# An antibody Fv against a polymerase beta nucleotidyltransferase domain

The target is a polymerase beta nucleotidyltransferase domain-containing protein from Gammaproteobacteria.

Target sequence: MTSTVPADVYGLSQQALQQIKQCLASFSAIEQAILYGSRALGSFRPGSDIDMVIIGQQFSHQNLLQLLTALDDLLLPYNFDISRIQDIENKDLLSHIARVGKVIYQPVVKNV

Starting Fv: VH: EVTLKESGPALVKPTQTLTLTCTFSGFSLSDPLVSVGWIRQPPGKALEWLANIYFYDVEDYNPSLKNRLTISKDTSKNQVVLTMTNMDPVDTATYYCARYYSGYADVWGQGTMVTVSS VL: DIQMTQSPSSLSASVGDRVTITCLASEDIYNLLAWYQQKPGKAPKLLIYAADNLESGVPSRFSGSGSGTDYTLTISSLQPEDFATYYCQQALSASITFGGGTKVEIK

Predicted structure:
Amino acid sequence: MTSTVPADVYGLSQQALQQIKQCLASFSAIEQAILYGSRALGSFRPGSDIDMVIIGQQFSHQNLLQLLTALDDLLLPYNFDISRIQDIENKDLLSHIARVGKVIYQPVVKNV
Amino acid sequence: EVTLKESGPALVKPTQTLTLTCTFSGFSLSDPLVSVGWIRQPPGKALEWLANIYFYDVEDYNPSLKNRLTISKDTSKNQVVLTMTNMDPVDTATYYCARYYSGYADVWGQGTMVTVSS
Amino acid sequence: DIQMTQSPSSLSASVGDRVTITCLASEDIYNLLAWYQQKPGKAPKLLIYAADNLESGVPSRFSGSGSGTDYTLTISSLQPEDFATYYCQQALSASITFGGGTKVEIK
Repeated sequence: MTSTVPADVYGLSQQALQQIKQCLASFSAIEQAILYGSRALGSFRPGSDIDMVIIGQQFSHQNLLQLLTALDDLLLPYNFDISRIQDIENKDLLSHIARVGKVIYQPVVKNV
Repeated sequence: EVTLKESGPALVKPTQTLTLTCTFSGFSLSDPLVSVGWIRQPPGKALEWLANIYFYDVEDYNPSLKNRLTISKDTSKNQVVLTMTNMDPVDTATYYCARYYSGYADVWGQGTMVTVSS
Repeated sequence: DIQMTQSPSSLSASVGDRVTITCLASEDIYNLLAWYQQKPGKAPKLLIYAADNLESGVPSRFSGSGSGTDYTLTISSLQPEDFATYYCQQALSASITFGGGTKVEIK
């Protein structure tokens, strides 16, 4: 019997990535979580932030604060920079996310 | 099934404004990783990107043509419109619209030939 | 703007040949590169995205490789339906750019 250990993705161990996904899954209003920035590009350093944007019409600002607390409670050696897509006013950032963003969580796969 | 179709005039006189419409189906401009863009190709020449429009009222333009281009959308009609001013015979080309996902044009329209001639 | 220099501009090859096409970016594009195939009178078709991922329905004889500024499209055993023009495209910059194209002709 051969087993394969999953490789790190975006500089995150499979365990860390799974813990992050579990936190995201506790919020039913999250439709997508999209990674961007240096980790999405592969130019990250070990201490690089996890830059993430959340998609969900019903995902409130209060939900965002609760998500940040839940992620902090994981005690991972990463800083999270998380925004709701509707709160981003910088058009260059929105365009950048559209080109380089990587979906790391999507509980219901949508046709695109 | 994702589809896109270009429509507009086949013949335009020099100095006139070209208006092209891309009508699409099978997806929406409500996904932040999706955009619709325009690419042209003069006969026998390479592809040249013109403009993209994104979900969040963001447009990117080819900087060499920026002063001549406007891209807009009508999400209720599933349409994207390209306007190009001051047409010249060197602008004769096939014009394509395409759906972009995560920066790559994964579905293309069939293209429409536009000839600029007096 | 990120310049994409594609080479060769054309090549002649026989069915069964291994064909290699290169694309050089003027700066690091972090594997944000696509390859397209275009046959005469047809729209381009996406072959490879993110440097080395085959688009659905693309035959496995096509492969992409490279990193940084240097990228390669390989056709391991050229088939009659592969005679076409191939374009690379970078996806990092808001100013999207294509390579100049490589025409693959029958020898």

The site is largely helical. Heavy Tyr54, Tyr56 and Val58 together cover target Ile85, Lys91, Leu94 and Ala98, while heavy Asp60 hydrogen-bonds to target Ser95 and forms a salt bridge with Arg99. CDR-H1 reaches target Ile34 and Ile55, and the light chain meets target Leu41, Ser43, Arg99 and Val100.

All structures and binding outcomes here are model predictions, with no assay behind them. Numbering runs sequentially along each chain rather than by an antibody scheme. Each variant is built on and compared with the template, the best design so far.

## CDR-L3 and the neighboring loops

The first variant swaps light Ala94 to Pro in CDR-L3, where alanine only grazes target Ser95 and Arg99. This is predicted to strengthen binding and becomes the template. Proline rests against target Arg99, and the backbone of light Ala91 gains a hydrogen bond to that arginine. The ring probably adds contact while stiffening the loop.

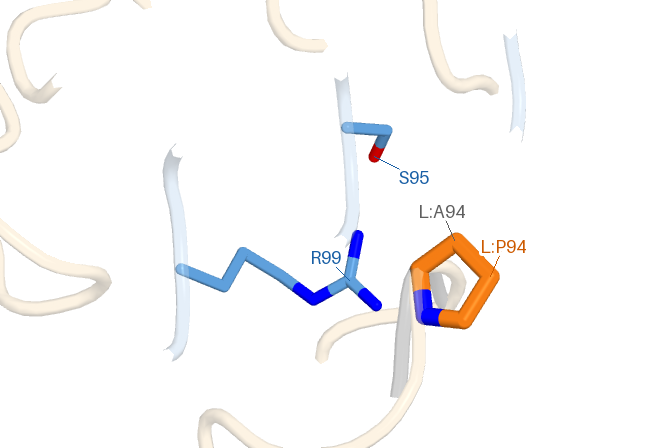
Light Ala94 to Pro beside target Ser95 and Arg99, with the old side chain gray, the new one orange and target residues blue. Dashes in these pictures mark polar contacts in a single prediction; the text goes by what most predictions agree on, which may be fewer bonds.

Next come heavy Pro32 to Val, heavy Tyr56 to Phe and light Leu92 to Val. The proline touches target Ile55, the tyrosine Ile85 and Leu94, and the leucine's backbone bonds to Arg99. Predicted binding is about unchanged, so the template stays. Heavy Val32 adds target Ile85, heavy Phe56 trades Ile85 for Ala98, and light Val92 keeps the backbone bond. Heavy Ser102 also bonds to the backbone of target Gly101. These conservative swaps seem mostly to redistribute contact.

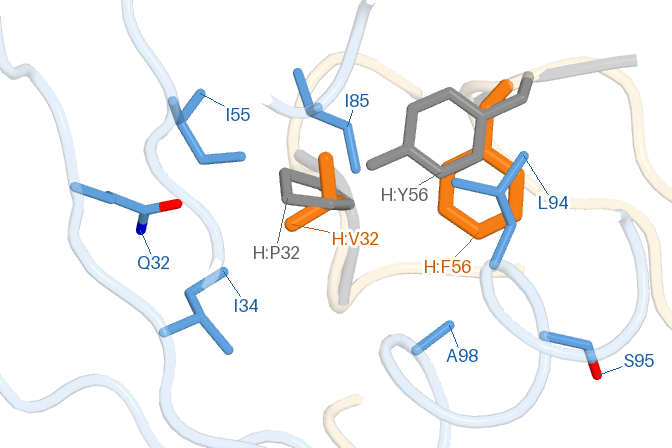
Heavy Pro32 to Val and Tyr56 to Phe near target Ile55, Ile85, Leu94 and Ala98.

Light Pro94 to Trp replaces the ring lying against target Arg99. The swap is computed to be strongly unfavorable, and no reliable complex emerges. Since alanine and proline both fit, the indole is probably too bulky.

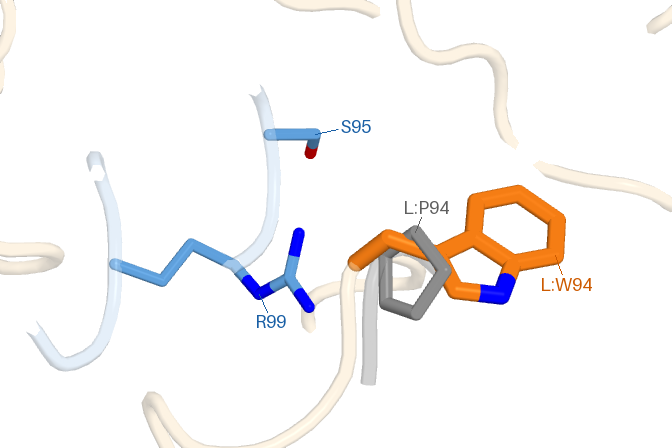
Light Pro94 to Trp beside target Ser95 and Arg99.

Another variant combines heavy Tyr56 to Leu, heavy Val58 to Tyr and light Tyr30 to Met. The heavy pair covers target Ile85, Lys91, Leu94 and Ser95, and the light tyrosine covers target Leu41 and Ser43. It is expected to be a much weaker binder. Its placement is uncertain, so crowding at heavy 58 and lost aromatic packing are only possible explanations.

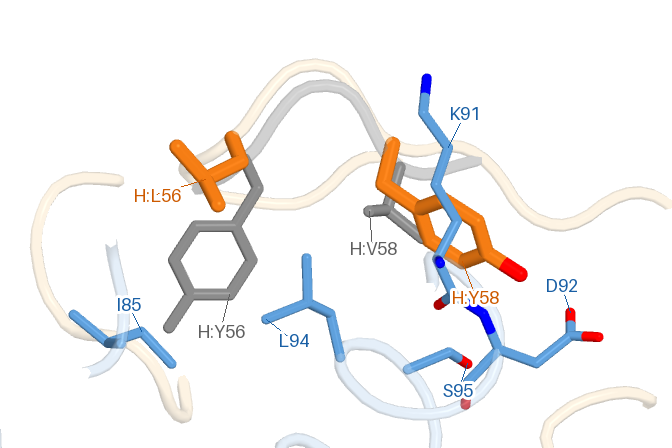
Heavy Tyr56 to Leu and Val58 to Tyr, laid onto the template's pose, near target Ile85, Lys91 and Leu94.

Light Leu32 to Asp changes a CDR-L1 side chain that leans on target Val100. The variant is about level by the score and is not kept. Aspartate only brushes target Arg99 and Val100, while heavy Ser102 bonds to the target Gly101 backbone. The leucine's packing may matter little, or the nearby positive charge may compensate.

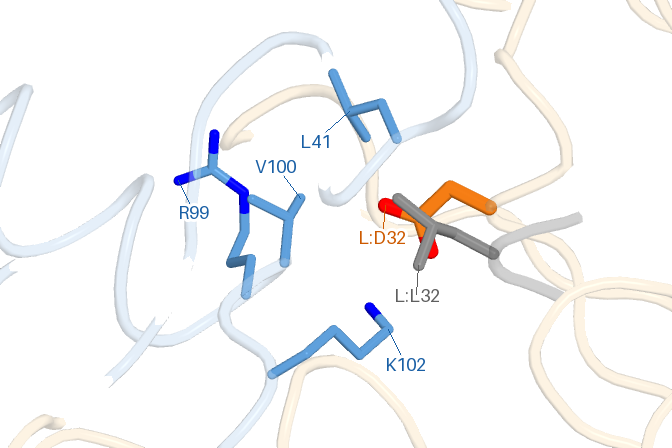
Light Leu32 to Asp among target Leu41, Arg99, Val100 and Lys102.

## CDR-H1, CDR-H2 and accompanying swaps

Heavy Pro32 to Trp is paired with heavy Val58 to Ser. The proline meets target Ile55, and the valine meets Lys91, Leu94 and Ser95. Together the swaps are predicted to diminish binding sharply, leaving no dependable pose. Added bulk at the first position or lost nonpolar surface at the second could be responsible.

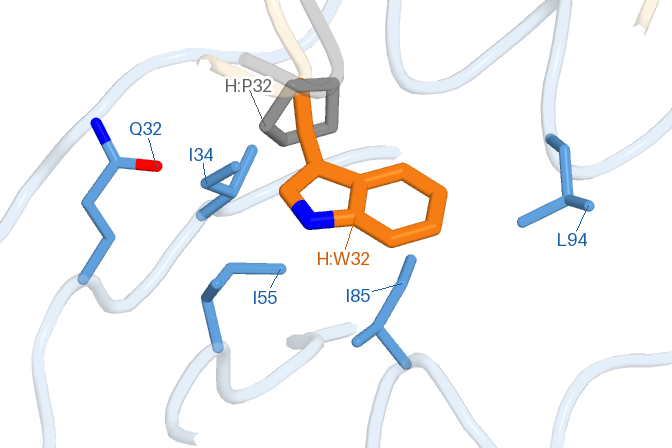
Heavy Pro32 to Trp near target Ile34, Ile55 and Ile85.

Heavy Tyr54 to Met exchanges the ring over target Ala98 for a flexible chain. Computed binding hardly moves, and the template stands. Methionine contacts target Ser95 and Ala98, although light Ala91 loses its bond to target Arg99. An aromatic ring appears dispensable here.

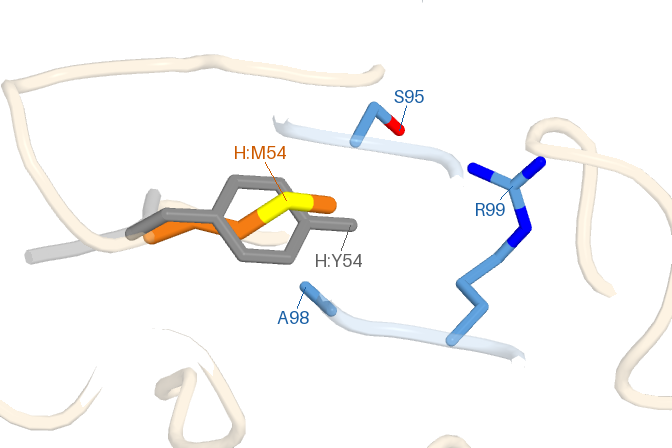
Heavy Tyr54 to Met beside target Ser95, Ala98 and Arg99.

Heavy Pro32 to Val returns, now with light Ala91 to Ser. The proline sits on target Ile55, and the alanine's backbone bonds to target Arg99. Superior by the score, this variant becomes the template. Valine reaches target Ile34, Ile55 and Ile85, serine keeps the backbone bond, and heavy Ser102 bonds to target Gly101. Broader hydrophobic packing may help, but the valine and that last bond both occur in an earlier neutral variant, and neither swap is tested alone.

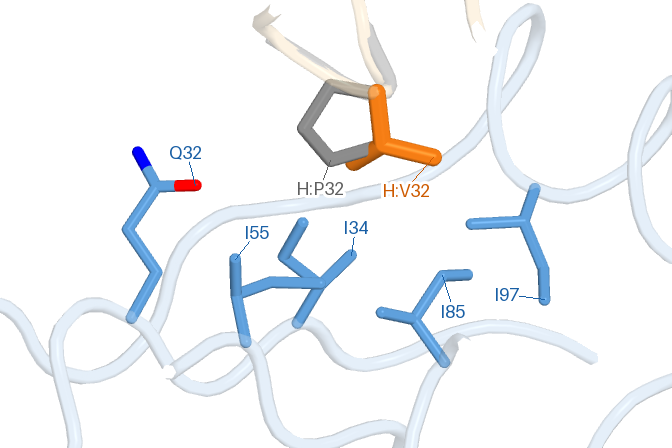
Heavy Pro32 to Val among target Ile34, Ile55 and Ile85.

The next pair is heavy Tyr56 to Val and light Ser91 to Asp. The tyrosine spans target Ile85 and Leu94, and the serine's backbone holds target Arg99. The combination is predicted to weaken binding. Valine retains only Leu94, aspartate preserves the bond, and the heavy Asp57 backbone gains one to target Lys91. Valine's shorter reach or the cost of desolvating aspartate may explain the decline.

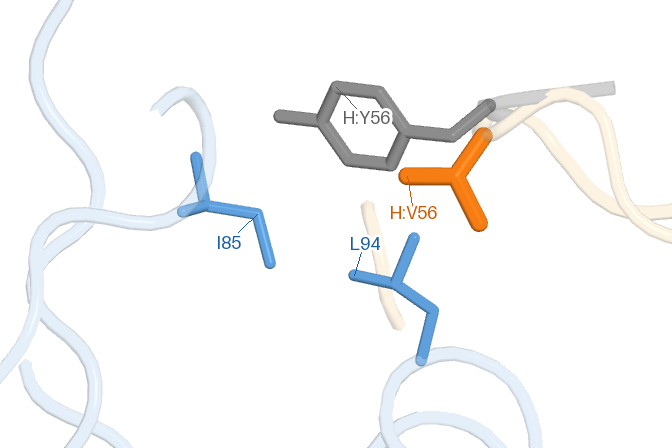
Heavy Tyr56 to Val beside target Ile85 and Leu94.

Heavy Tyr56 to Phe comes with heavy Gly103 to Gln and light Ser93 to Asp. The tyrosine covers target Ile85 and Leu94, the glycine skims Ala98 and Arg99, and the serine skims Arg99. This set is computed to be unfavorable. Phenylalanine and aspartate keep the old contacts, while glutamine presses on target Arg99 and heavy Ser102 loses its bond to target Gly101. A side chain at heavy 103 may disturb CDR-H3.

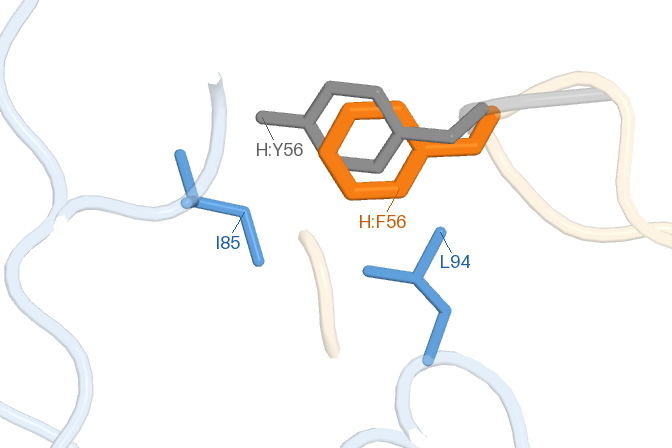
Heavy Tyr56 to Phe beside target Ile85 and Leu94.

A further variant carries heavy Tyr54 to Asn, heavy Tyr56 to Phe and light Leu92 to Phe. On the target, the first touches Ala98, the second Ile85 and Leu94, and the third Leu41 and Arg99. It is far inferior by the score. Those contacts survive, but heavy Asp60 loses its salt bridge to target Arg99 and heavy Val32 leaves target Ile85. The cost may therefore arise indirectly, through a shifted interface.

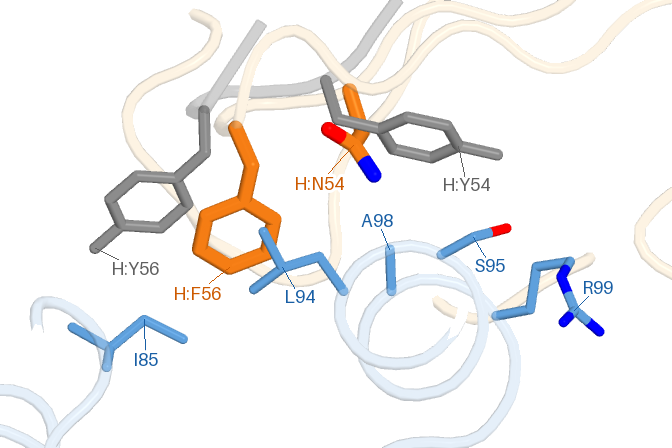
Heavy Tyr54 to Asn and Tyr56 to Phe near target Ile85, Leu94, Ala98 and Arg99.

Heavy Leu33 to Phe is joined by light Leu32 to Val and light Leu92 to Val. The heavy leucine lies on target Ile34, Ala98 and Gly101. Both light leucines touch target Leu41, with the first also on Val100 and the second bonded to Arg99. The swaps are predicted to boost binding, and all enter the template.

Phenylalanine extends to target Val103, and heavy Tyr54 adds target Ser95. The valines give up only Leu41. Elsewhere, heavy Val32 loosens from target Ile55 and Ile85, heavy Ser102 loses its bond, and heavy Asp60 nears the like-charged target Asp92. Better filling between the target's strands and helix may outweigh these costs, though no swap is isolated.

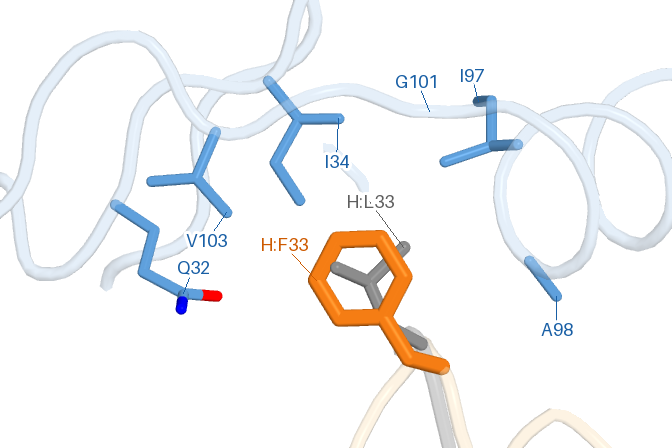
Heavy Leu33 to Phe among target Ile34, Ala98, Gly101 and Val103.

## CDR-H3 and the surrounding loops

Heavy Gly103 to Met adds a side chain where CDR-H3 just grazes target Ala98 and Arg99. The result is expected to be a far weaker binder, and it cannot be placed with confidence. The loop probably needs glycine's small size or backbone freedom.

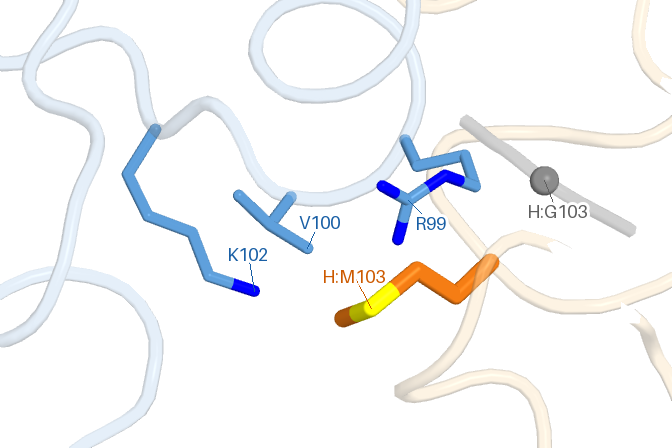
Heavy Gly103 to Met near target Arg99, Val100 and Lys102.

Heavy Val32 to Asp, heavy Phe33 to Tyr and light Tyr30 to Ser follow. The valine brushes the target around Ile34 and Ile85, the phenylalanine covers Ile34, Ala98, Gly101 and Val103, and the tyrosine meets Leu41 and Ser43. The swaps are computed to be highly unfavorable. Aspartate finds no stable partner, heavy Tyr33 moves to target Ile55 and bonds to Glu31, and serine retains only Leu41. Heavy Phe55 now meets target Ile85 and Ala98, suggesting that the interface rearranges to keep polar groups off a hydrophobic patch.

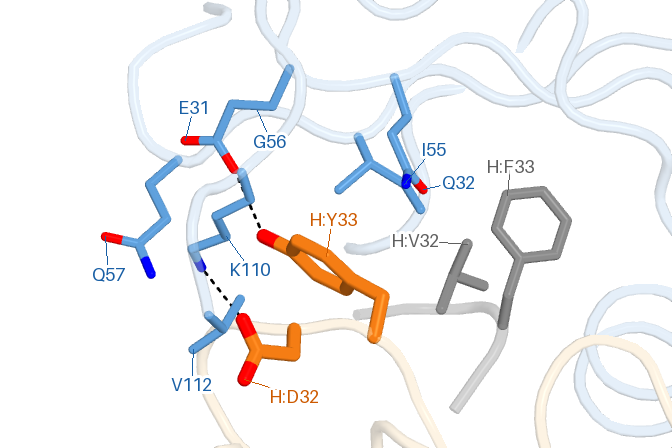
Heavy Val32 to Asp and Phe33 to Tyr, with the template laid onto the new pose, near target Glu31, Gln32 and Ile55.

Heavy Phe33 to Leu is combined with heavy Gly103 to Ala and light Ser91 to Arg. The phenylalanine fills the patch around target Ile34 and Val103, the glycine skims target Ala98 and Arg99, and the serine bonds to Arg99. This is predicted to weaken binding greatly. Leucine misses target Gly101 and Val103, and light Arg91 lies against target Arg99 without the backbone bond. Charge repulsion and lost packing plausibly outweigh new hydrogen bonds from heavy Ser102 and Ala103 to that arginine's backbone.

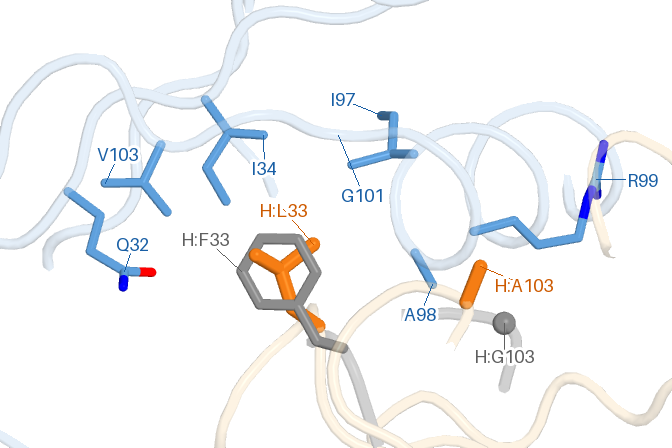
Heavy Phe33 to Leu and Gly103 to Ala near target Ile34, Ala98, Arg99 and Val103.

## CDR-H2, CDR-H3 and CDR-L2

Heavy Phe55 to Leu alters a CDR-H2 residue with no lasting target contact. Predicted binding stays about the same, and the swap is not kept. Leucine grazes target Ile85, probably too lightly to matter.

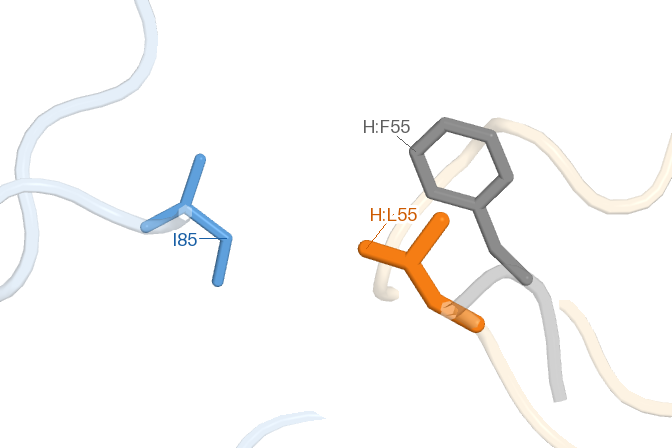
Heavy Phe55 to Leu beside target Ile85.

Heavy Tyr100 to Phe removes a hydroxyl from a CDR-H3 ring that has no consistent partner on the target. The swap is computed to be roughly neutral, so tyrosine stays. Phenylalanine is equally unengaged, suggesting that the hydroxyl contributes little.

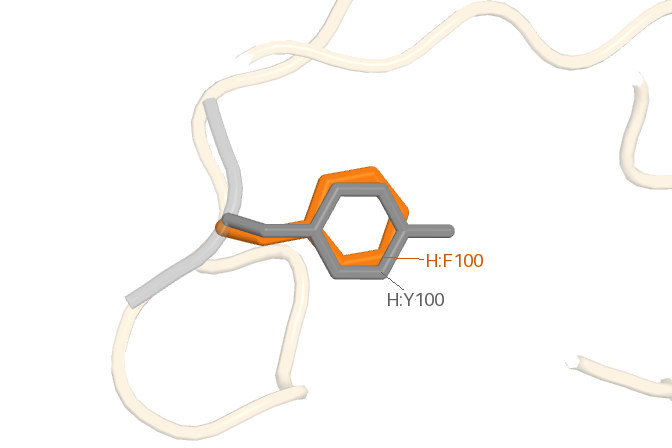
Heavy Tyr100 to Phe, with no target residue close enough to draw.

Light Asn53 to Ser shortens a CDR-L2 side chain that does not regularly meet the target. By the score it roughly ties with the template, which is retained. Serine gains no contact, which likely explains the tie.

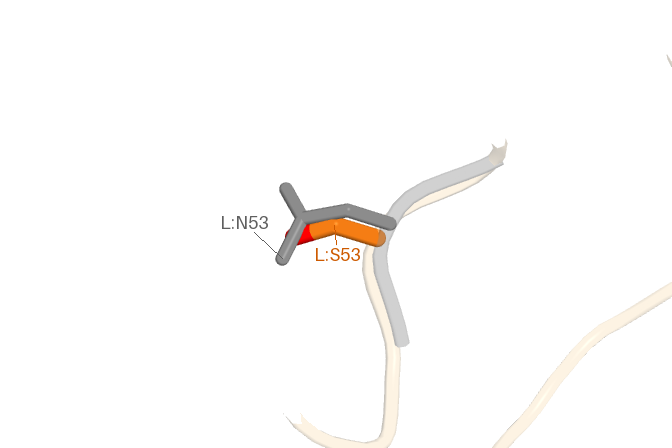
Light Asn53 to Ser, with no target residue within drawing range.

## The whole interface

The best design is the template carrying heavy Val32 and Phe33 with light Val32, Ser91, Val92 and Pro94. It is expected to be a much stronger binder than the starting Fv, and its interface is modelled with confidence.

Final Fv: VH: EVTLKESGPALVKPTQTLTLTCTFSGFSLSDVFVSVGWIRQPPGKALEWLANIYFYDVEDYNPSLKNRLTISKDTSKNQVVLTMTNMDPVDTATYYCARYYSGYADVWGQGTMVTVSS VL: DIQMTQSPSSLSASVGDRVTITCLASEDIYNVLAWYQQKPGKAPKLLIYAADNLESGVPSRFSGSGSGTDYTLTISSLQPEDFATYYCQQSVSPSITFGGGTKVEIK

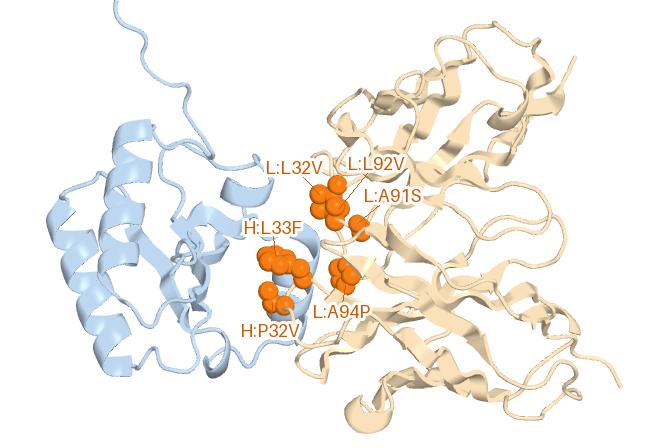
The final complex, with the target pale blue, the binder pale orange and side chains that differ from the start as orange spheres.

The predictions favor a binder that surrounds target Arg99, with a salt bridge from heavy Asp60, backbone hydrogen bonds from light 91 to 93, and a compact proline at light 94. They also favor nonpolar cover: phenylalanine at heavy 33 over target Ile34 and Val103, tyrosine or methionine at heavy 54 over target Ala98, and heavy Tyr56 and Val58 along target Ile85, Lys91 and Leu94. Light Tyr30 covers target Leu41 and Ser43. Several of these preferences rest on combined swaps, whereas single swaps show some tolerance at light 32 and 53 and heavy 55 and 100.

The predictions most clearly disfavor a bulky residue at light 94 or a long side chain replacing heavy Gly103. With less certainty, they argue against charge at light 91, added polarity at heavy 32 and 33, and smaller side chains at heavy 56.